Sequence variants of a minibinder against a pyridoxamine 5'-phosphate oxidase N-terminal domain-containing protein

A lone tryptophan, set in a loop just past a strand, was the most distinctive residue of the target site. The target was a pyridoxamine 5'-phosphate oxidase N-terminal domain-containing protein from the Terrabacteria group, and the binder was a 69-residue miniprotein. No measurements entered this account; every structure and every effect was predicted.

Target sequence: MTVPDESTPFGAQVARRLADEHVIWLTTLGADGTPQPNPVWFLWQDSTFLIYTMPAAKRLAHLARNPRVALNFNSTDTGGEVAVFTGTARVGEPVSAETVADYVRKYTQGFVDIKMTEDEFFQTYSTPIHITPDRLRGF

Starting binder sequence: VDVRAEIYKSDDPDEQRERAKRLVRQFAADDDFGGLADMDEALLEKAEANIPEMNADEIVRYILALLIQ

Modelled complex:
Amino acid sequence: MTVPDESTPFGAQVARRLADEHVIWLTTLGADGTPQPNPVWFLWQDSTFLIYTMPAAKRLAHLARNPRVALNFNSTDTGGEVAVFTGTARVGEPVSAETVADYVRKYTQGFVDIKMTEDEFFQTYSTPIHITPDRLRGF
Amino acid sequence: VDVRAEIYKSDDPDEQRERAKRLVRQFAADDDFGGLADMDEALLEKAEANIPEMNADEIVRYILALLIQ
């Protein structure tokens, strides 16, 4: 199943948001099964979300227990533009130099905002998470 | 917590910076704030050391960016 299906108006709009937007909410399941949504930076490439996180991040323990996740963009303030993915996370797989360069290009201003050089960022947020979505829903 | 509203409760730059440092530590102490809560003490001290070099708008942008991730 192709996610998003760009042959539909909804899927095409979601594909633009995946390319253009800088923040998505990632929900992982805590130790007691409680959903834990958090905003994250992401790169969408090759039908996969790429997220970098700190090696000590609690979300890594969540994913080791259960790799199933949800991701959603913000809606409008009245509940429009809803897009929700479900998928499966893989932790720690190497990232190609070309994909790293694309991530850096997307977040050049983000690194400035958090007062980190590129090198400082990847030394801090050194664990890649790859998420392959299996479903997209919304309106 | 409205980060911008909290920082701008005062027009005094020194008070704004003190509020910023308290907010960073407040968010870091709450296990539900992944980005800041995942930072160790050395990273939190570095974040606090950056704040004196910023004006209020820069502080707001900085804290919000740290909460993402």

Every mutation was made in the binder. Each mutant was built on and compared with the incumbent, the best design up to that point, beginning with the starting sequence.

At first look, p.Lys46Asn seemed to hurt predicted binding. Lys46, in helix 3 of the binder, had formed a salt bridge with target Glu120, and the mutant could not be placed on the target reliably. Asparagine is shorter and uncharged, so loss of that ion pair was the likely cause. The lysine stayed.

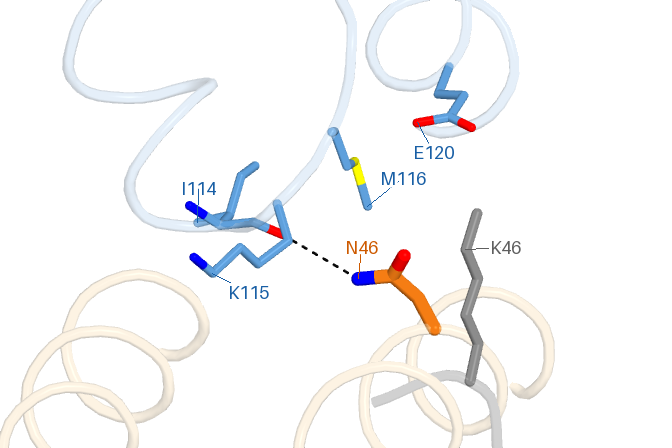
The p.Lys46Asn site with target Ile114, Lys115, Met116 and Glu120, showing the old side chain in gray, the new one in orange and target residues in blue. Here and below, any dashes link polar atoms that lie close in one sampled model; some don't hold up in repeat predictions, and the text doesn't count them.

When p.Met54Trp was introduced into the incumbent, modelled binding was greatly weakened. The binder's Met54, a loop residue, had rested against target Lys115, but with tryptophan no dependable complex emerged. A flexible methionine can mould itself to the hydrocarbon stem of a lysine, whereas a rigid indole may not have fitted.

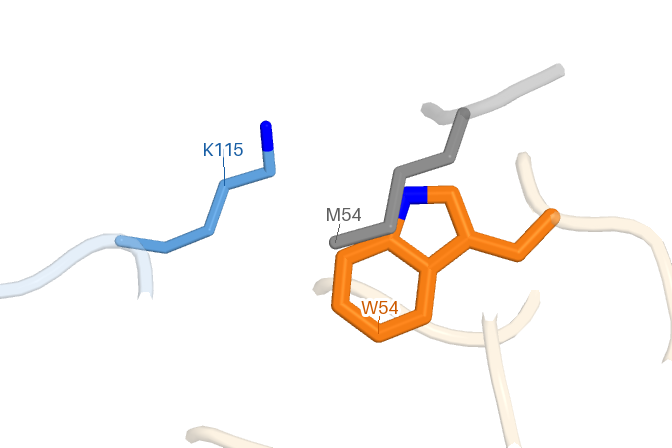
Binder mutation p.Met54Trp beside target Lys115.

Predicted binding strength for the p.Tyr62Arg mutant was far lower than for the incumbent. Tyr62, in binder helix 4, had lain against target Ile114 and Lys115. The mutant's position on the target was uncertain, but arginine plausibly cost a flat packing surface while bringing positive charge near the lysine.

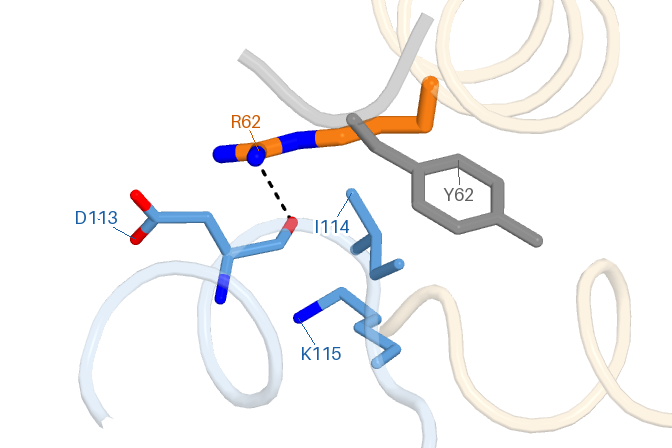
The p.Tyr62Arg site with target Asp113, Ile114 and Lys115.

The paired mutations p.Ile68Tyr and p.Gln69Trp sharply reduced computed affinity. Binder Ile68 had nestled against target Val23, Pro39, Val40 and Trp41. The binder's terminal Gln69 had hydrogen-bonded to the backbone of target Pro39 and Trp41, leaned on Trp41 and Tyr125, and bonded through its own backbone to Arg59. No trustworthy arrangement was found for the mutant. Two large rings may have crowded this patch, though the pair alone could not apportion the blame.

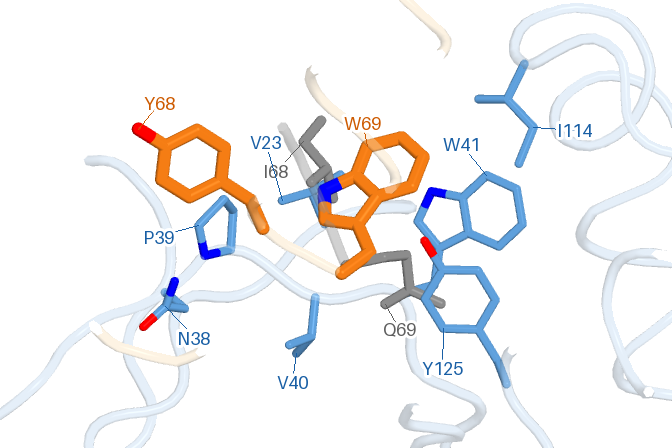
Mutations p.Ile68Tyr and p.Gln69Trp with target Val23, Asn38, Pro39, Val40, Trp41, Ile114 and Tyr125.

On a quick reading of the prediction, p.Met39Gln seemed to hurt binding. Met39, in a binder loop, had packed against the target's own Met54, whereas glutamine made no lasting contact. The two side chains are similar in length, which suggested that nonpolar character mattered more here than reach.

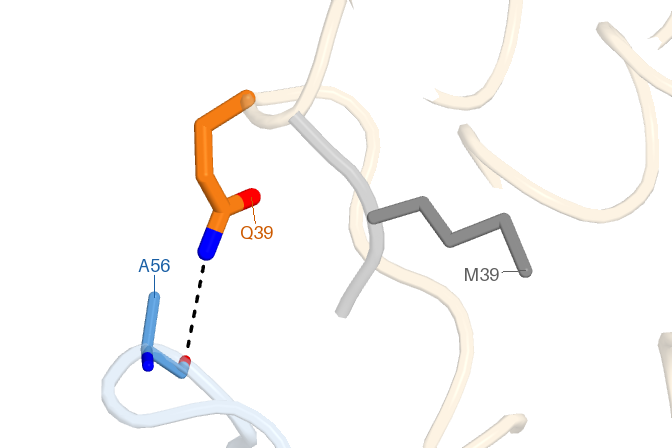
Mutation p.Met39Gln near target Ala56, with the old binder laid onto the new pose.

With p.Tyr62Asp in the incumbent, predicted binding was much weaker. As with arginine, no reliable complex remained once the ring covering target Ile114 and Lys115 was gone. Aspartate might have been expected to suit a nearby lysine, so the poor showing of both charges pointed to lost nonpolar packing as the shared problem.

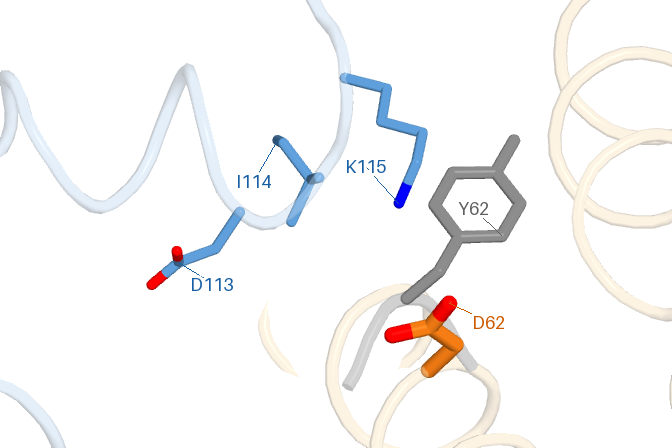
The p.Tyr62Asp site with target Asp113, Ile114 and Lys115.

Computed binding strength for the mutant carrying p.Leu43Pro and p.Arg61Lys seemed level with the incumbent. Leu43, in binder helix 3, had only grazed target Met54 and Thr124, while proline settled against Thr124. In helix 4, lysine kept the arginine's salt bridge to target Asp113 but not its packing. The effects may each have been small or may have cancelled, and neither mutation was carried forward.

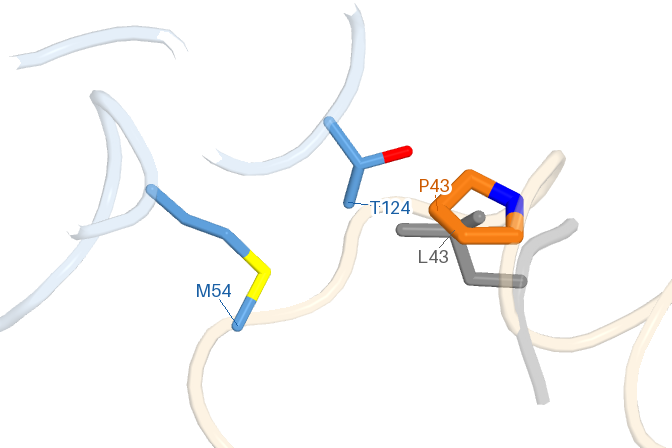
Mutation p.Leu43Pro with target Met54 and Thr124.

The p.Ile68Tyr mutation on its own reduced predicted affinity. Tyrosine still touched target Val23 and Pro39 but no longer Val40 or Trp41, and the backbone of binder Gln69 lost its hydrogen bond to target Arg59. The ring apparently fitted poorly enough to disturb its neighbour. Since the earlier double mutant had fared worse still, tryptophan at binder position 69 had probably added harm of its own.

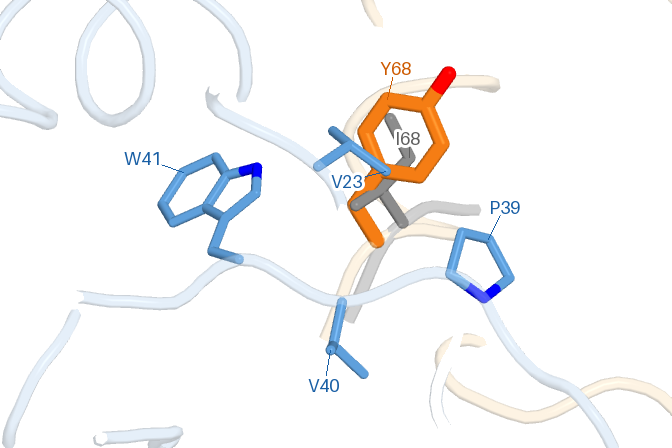
The p.Ile68Tyr site with target Val23, Pro39, Val40 and Trp41.

A brief look at p.Ala65Tyr suggested that it hurt modelled binding. Ala65, in binder helix 4, had touched target Asp113, and tyrosine reached Ile114 as well. However, binder Gln69 lost its hydrogen bond to the backbone of target Trp41. The added bulk may have bought local contact at the price of displacing the binder's C-terminus. The starting design remained the incumbent.

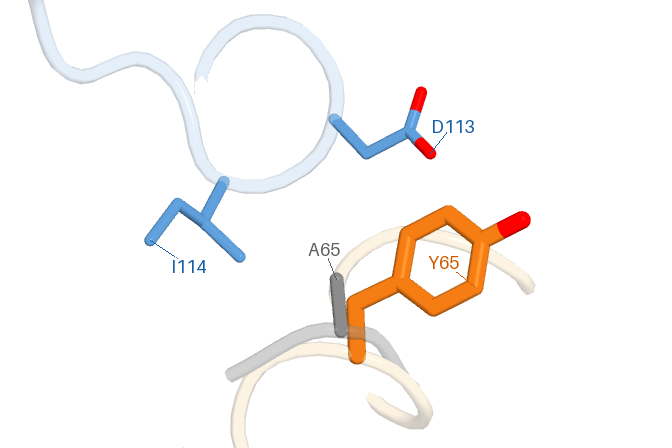
Mutation p.Ala65Tyr with target Asp113 and Ile114.

When p.Asp31Pro was introduced, predicted binding improved. Asp31, in a binder loop, had formed a salt bridge with target Lys58, and the proline engaged the same lysine through a backbone hydrogen bond instead. Proline restricts backbone rotation, so it may have held the loop in a useful shape that outweighed the lost charge pair. This mutant became the incumbent.

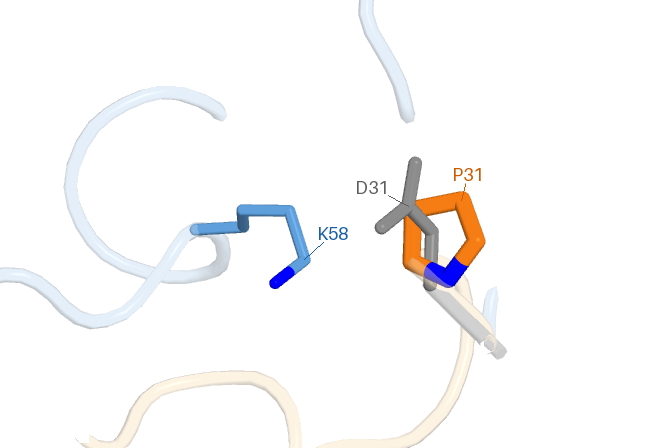
Mutation p.Asp31Pro beside target Lys58.

Modelled binding strength for the p.Ile68Ala mutant was far higher than for the incumbent. Isoleucine had been contacting target Pro39, Val40 and Trp41. Alanine kept only the Pro39 packing, but its backbone now hydrogen-bonded to that of Trp41. Elsewhere, binder Asp32 gained hydrogen bonds to target Gln36 and Asn38, and binder Glu58 gained a salt bridge to target Lys115. Removing a branched side chain probably let the backbones approach and the binder seat itself better. Ala68 joined Pro31 in the incumbent.

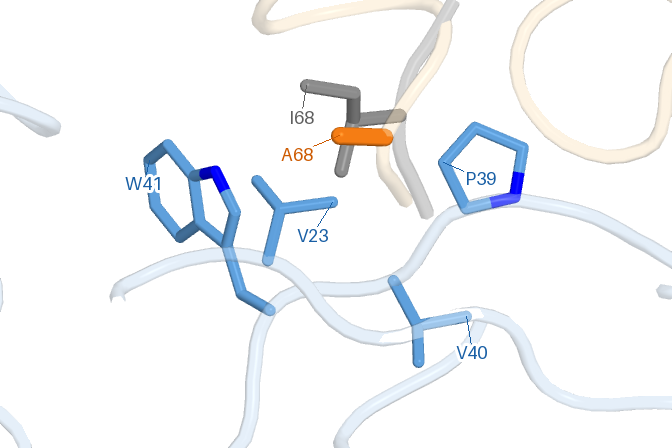
The p.Ile68Ala site with target Val23, Pro39, Val40 and Trp41.

Together, p.Tyr62Phe and p.Ala65Gly enhanced predicted affinity. Phenylalanine preserved the ring's contacts with target Ile114 and Lys115, while glycine only skimmed target Trp41 and Ile114, where alanine had by now rested on Ile114. Binder Asp38 gained packing against target Met54, as did binder Asn50 against target Lys115, though binder Gln69 lost touch with target Ile114. Trimming this face of helix 4 may have eased the fit, but neither mutation could be credited alone. Both were carried forward.

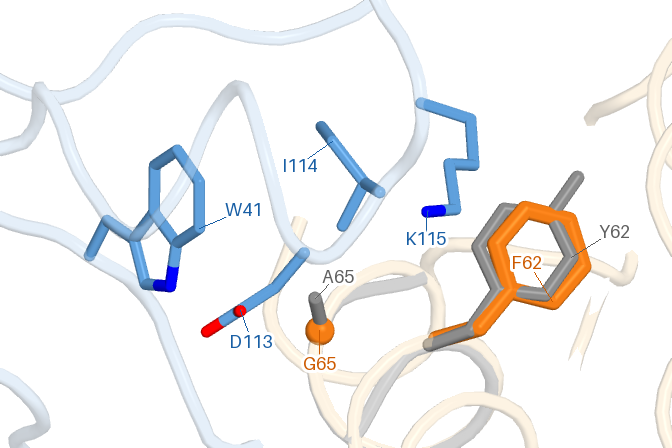
Mutations p.Tyr62Phe and p.Ala65Gly with target Trp41, Asp113, Ile114 and Lys115.

At a glance, p.Phe33Asn seemed neutral for computed binding. Both side chains at this binder loop position merely brushed target Asn38, which probably explained why so large a chemical change mattered so little. The incumbent kept its phenylalanine.

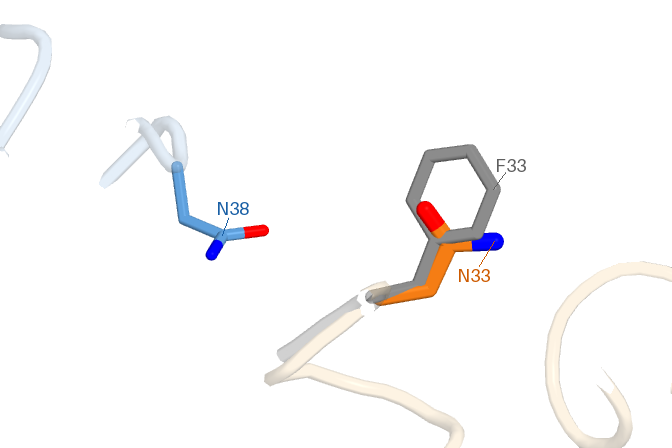
Mutation p.Phe33Asn beside target Asn38.

When p.Gly35Ala and p.Asp38Lys entered the incumbent, predicted binding was severely weakened. Binder position 35 stayed in only faint contact with target Met54 and Tyr125. Binder Asp38 had lain against target Met54 and Ala57 and hydrogen-bonded to the backbone of Lys58, whereas lysine touched Met54 and Ala56 without that bond. Binder Asp32 also lost its hold on target Gln36 and Asn38. A lysine side chain cannot accept a backbone hydrogen bond as a carboxylate can, but replacing glycine might also have strained the loop. Neither mutation was kept.

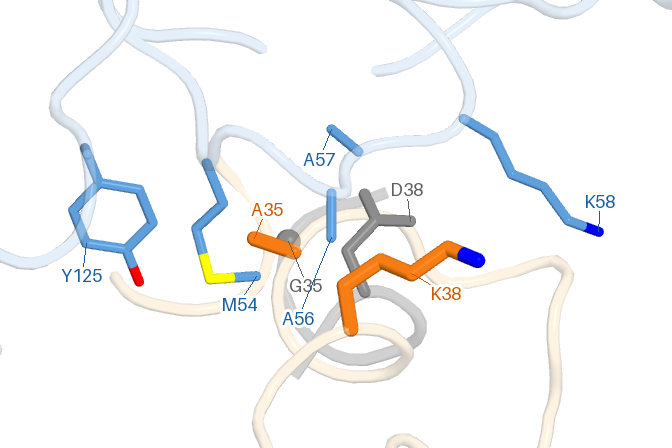
Mutations p.Gly35Ala and p.Asp38Lys with target Met54, Ala56, Ala57, Lys58 and Tyr125.

Expected binding strength for the p.Ala68Met mutant was about level with the incumbent. Methionine added packing against target Val23, Pro39 and Trp41 and kept the backbone bond to Trp41, while binder Asp38 lost contact with target Met54. Small size was therefore not essential. An unbranched, flexible chain seemed to permit a backbone approach that isoleucine and tyrosine had not. Alanine stayed.

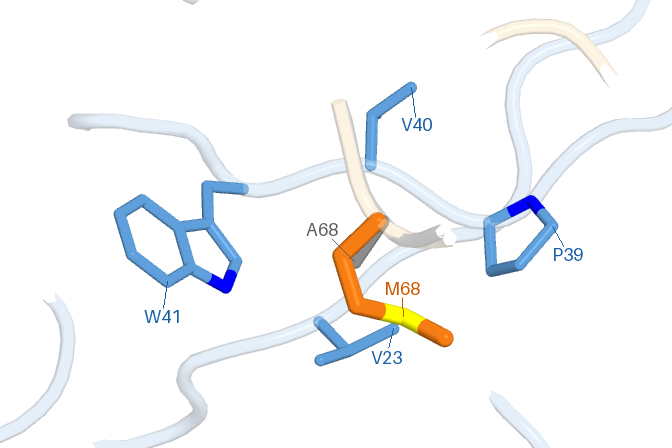
The p.Ala68Met site with target Val23, Pro39, Val40 and Trp41.

The p.Phe33Leu mutation was neutral with respect to predicted affinity and was not adopted. Leucine, like phenylalanine and asparagine, scarcely reached target Asn38. With aromatic, polar and aliphatic residues all faring alike, this binder side chain appeared to contribute little to the interface.

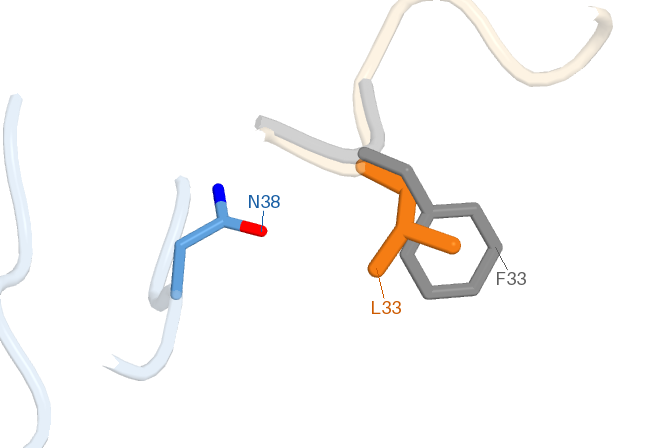
Mutation p.Phe33Leu beside target Asn38.

On a quick assessment, p.Leu66Tyr seemed to make little difference to modelled binding. Leu66, in binder helix 4, had rested on target Ile114. Tyrosine kept that contact, hydrogen-bonded to the Ile114 backbone and reached target Met116. Meanwhile, binder Asp32 lost its contacts with target Gln36, and binder Gly34 its backbone bond to target Asn38. The local gains may have been offset by these losses, and the leucine was retained.

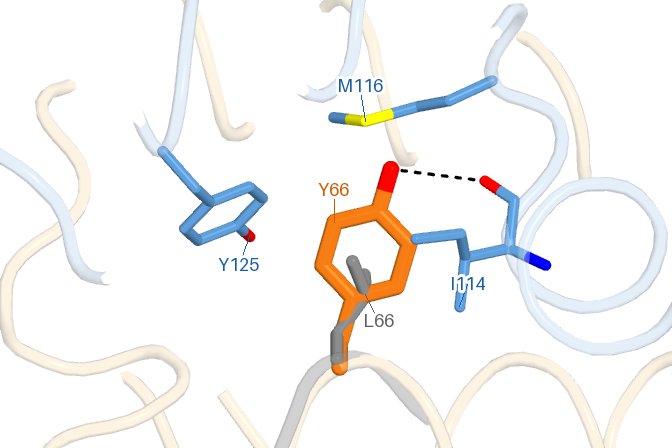
The p.Leu66Tyr site with target Ile114, Met116 and Tyr125.

When p.Leu43Gln was placed in the incumbent, computed binding was essentially unchanged. The leucine had by this stage packed against target Thr124, whereas glutamine only grazed Thr124 and target Met54. Binder Asp38 also lost its packing against that methionine. Taken with the earlier proline, this suggested a tolerant position, and the incumbent stood.

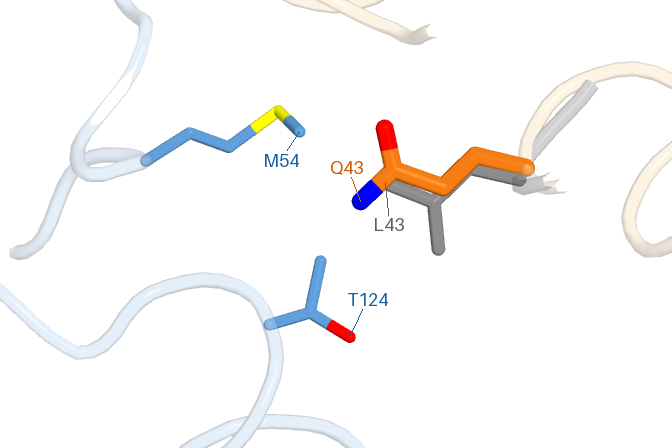
Mutation p.Leu43Gln with target Met54 and Thr124.

Predicted binding strength for the p.Leu66Ala mutant was lower than for the incumbent. Alanine hardly reached target Ile114, and a gained contact between binder Ala68 and target Pro39 did not make up the difference. Since tyrosine had been tolerated, binder position 66 seemed to need a side chain large enough to cover Ile114.

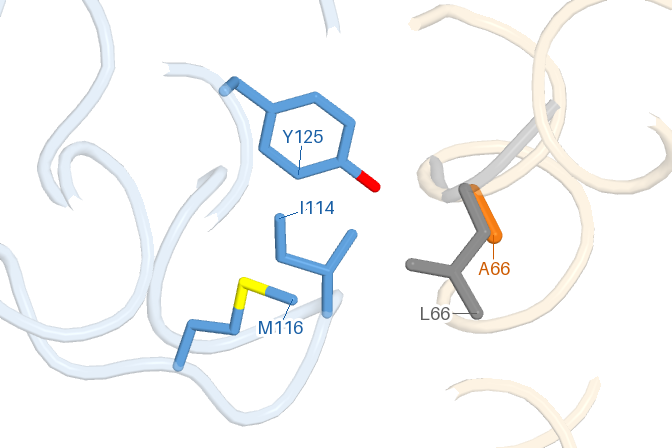
The p.Leu66Ala site with target Ile114, Met116 and Tyr125.

The best design overall carried p.Asp31Pro, p.Tyr62Phe, p.Ala65Gly and p.Ile68Ala. It was predicted to bind far better than the start, and its interface was modelled with confidence.

Final binder sequence: VDVRAEIYKSDDPDEQRERAKRLVRQFAADPDFGGLADMDEALLEKAEANIPEMNADEIVRFILGLLAQ

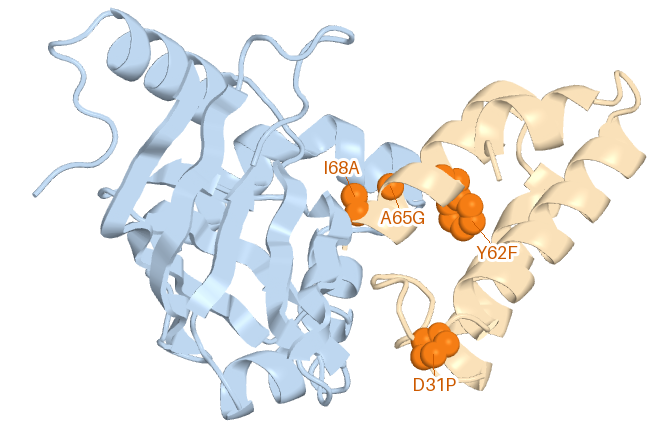
The whole final complex, with the target in pale blue, the binder in pale orange and the side chains that differ from the start as orange spheres.

Around target Ile114 and Lys115, the predictions favored nonpolar cover from the binder: an aromatic ring at position 62, leucine or tyrosine at 66, and methionine at 54. Salt bridges bordered this patch, joining binder Lys46, Glu58 and Arg61 to target Glu120, Lys115 and Asp113, respectively. Near target Trp41, they favored a small residue at binder position 65, alanine or methionine at 68 with its backbone bonded to the tryptophan's, and glutamine at 69. In the binder's interface loop, they favored proline at 31 and methionine at 39, with Asp32, Gly34 and Asp38 supplying hydrogen bonds. Binder positions 33 and 43 tolerated the replacements tried.

The changes to avoid in the binder, as predicted, were a charge at 62, tryptophan at 54, tyrosine at 65, isoleucine or tyrosine at 68, alanine at 66, a polar amide at 39 or 46, and alanine at 35 combined with lysine at 38. Overall, the predictions favored side chains that covered the target's nonpolar surfaces while leaving room for backbone hydrogen bonds to form.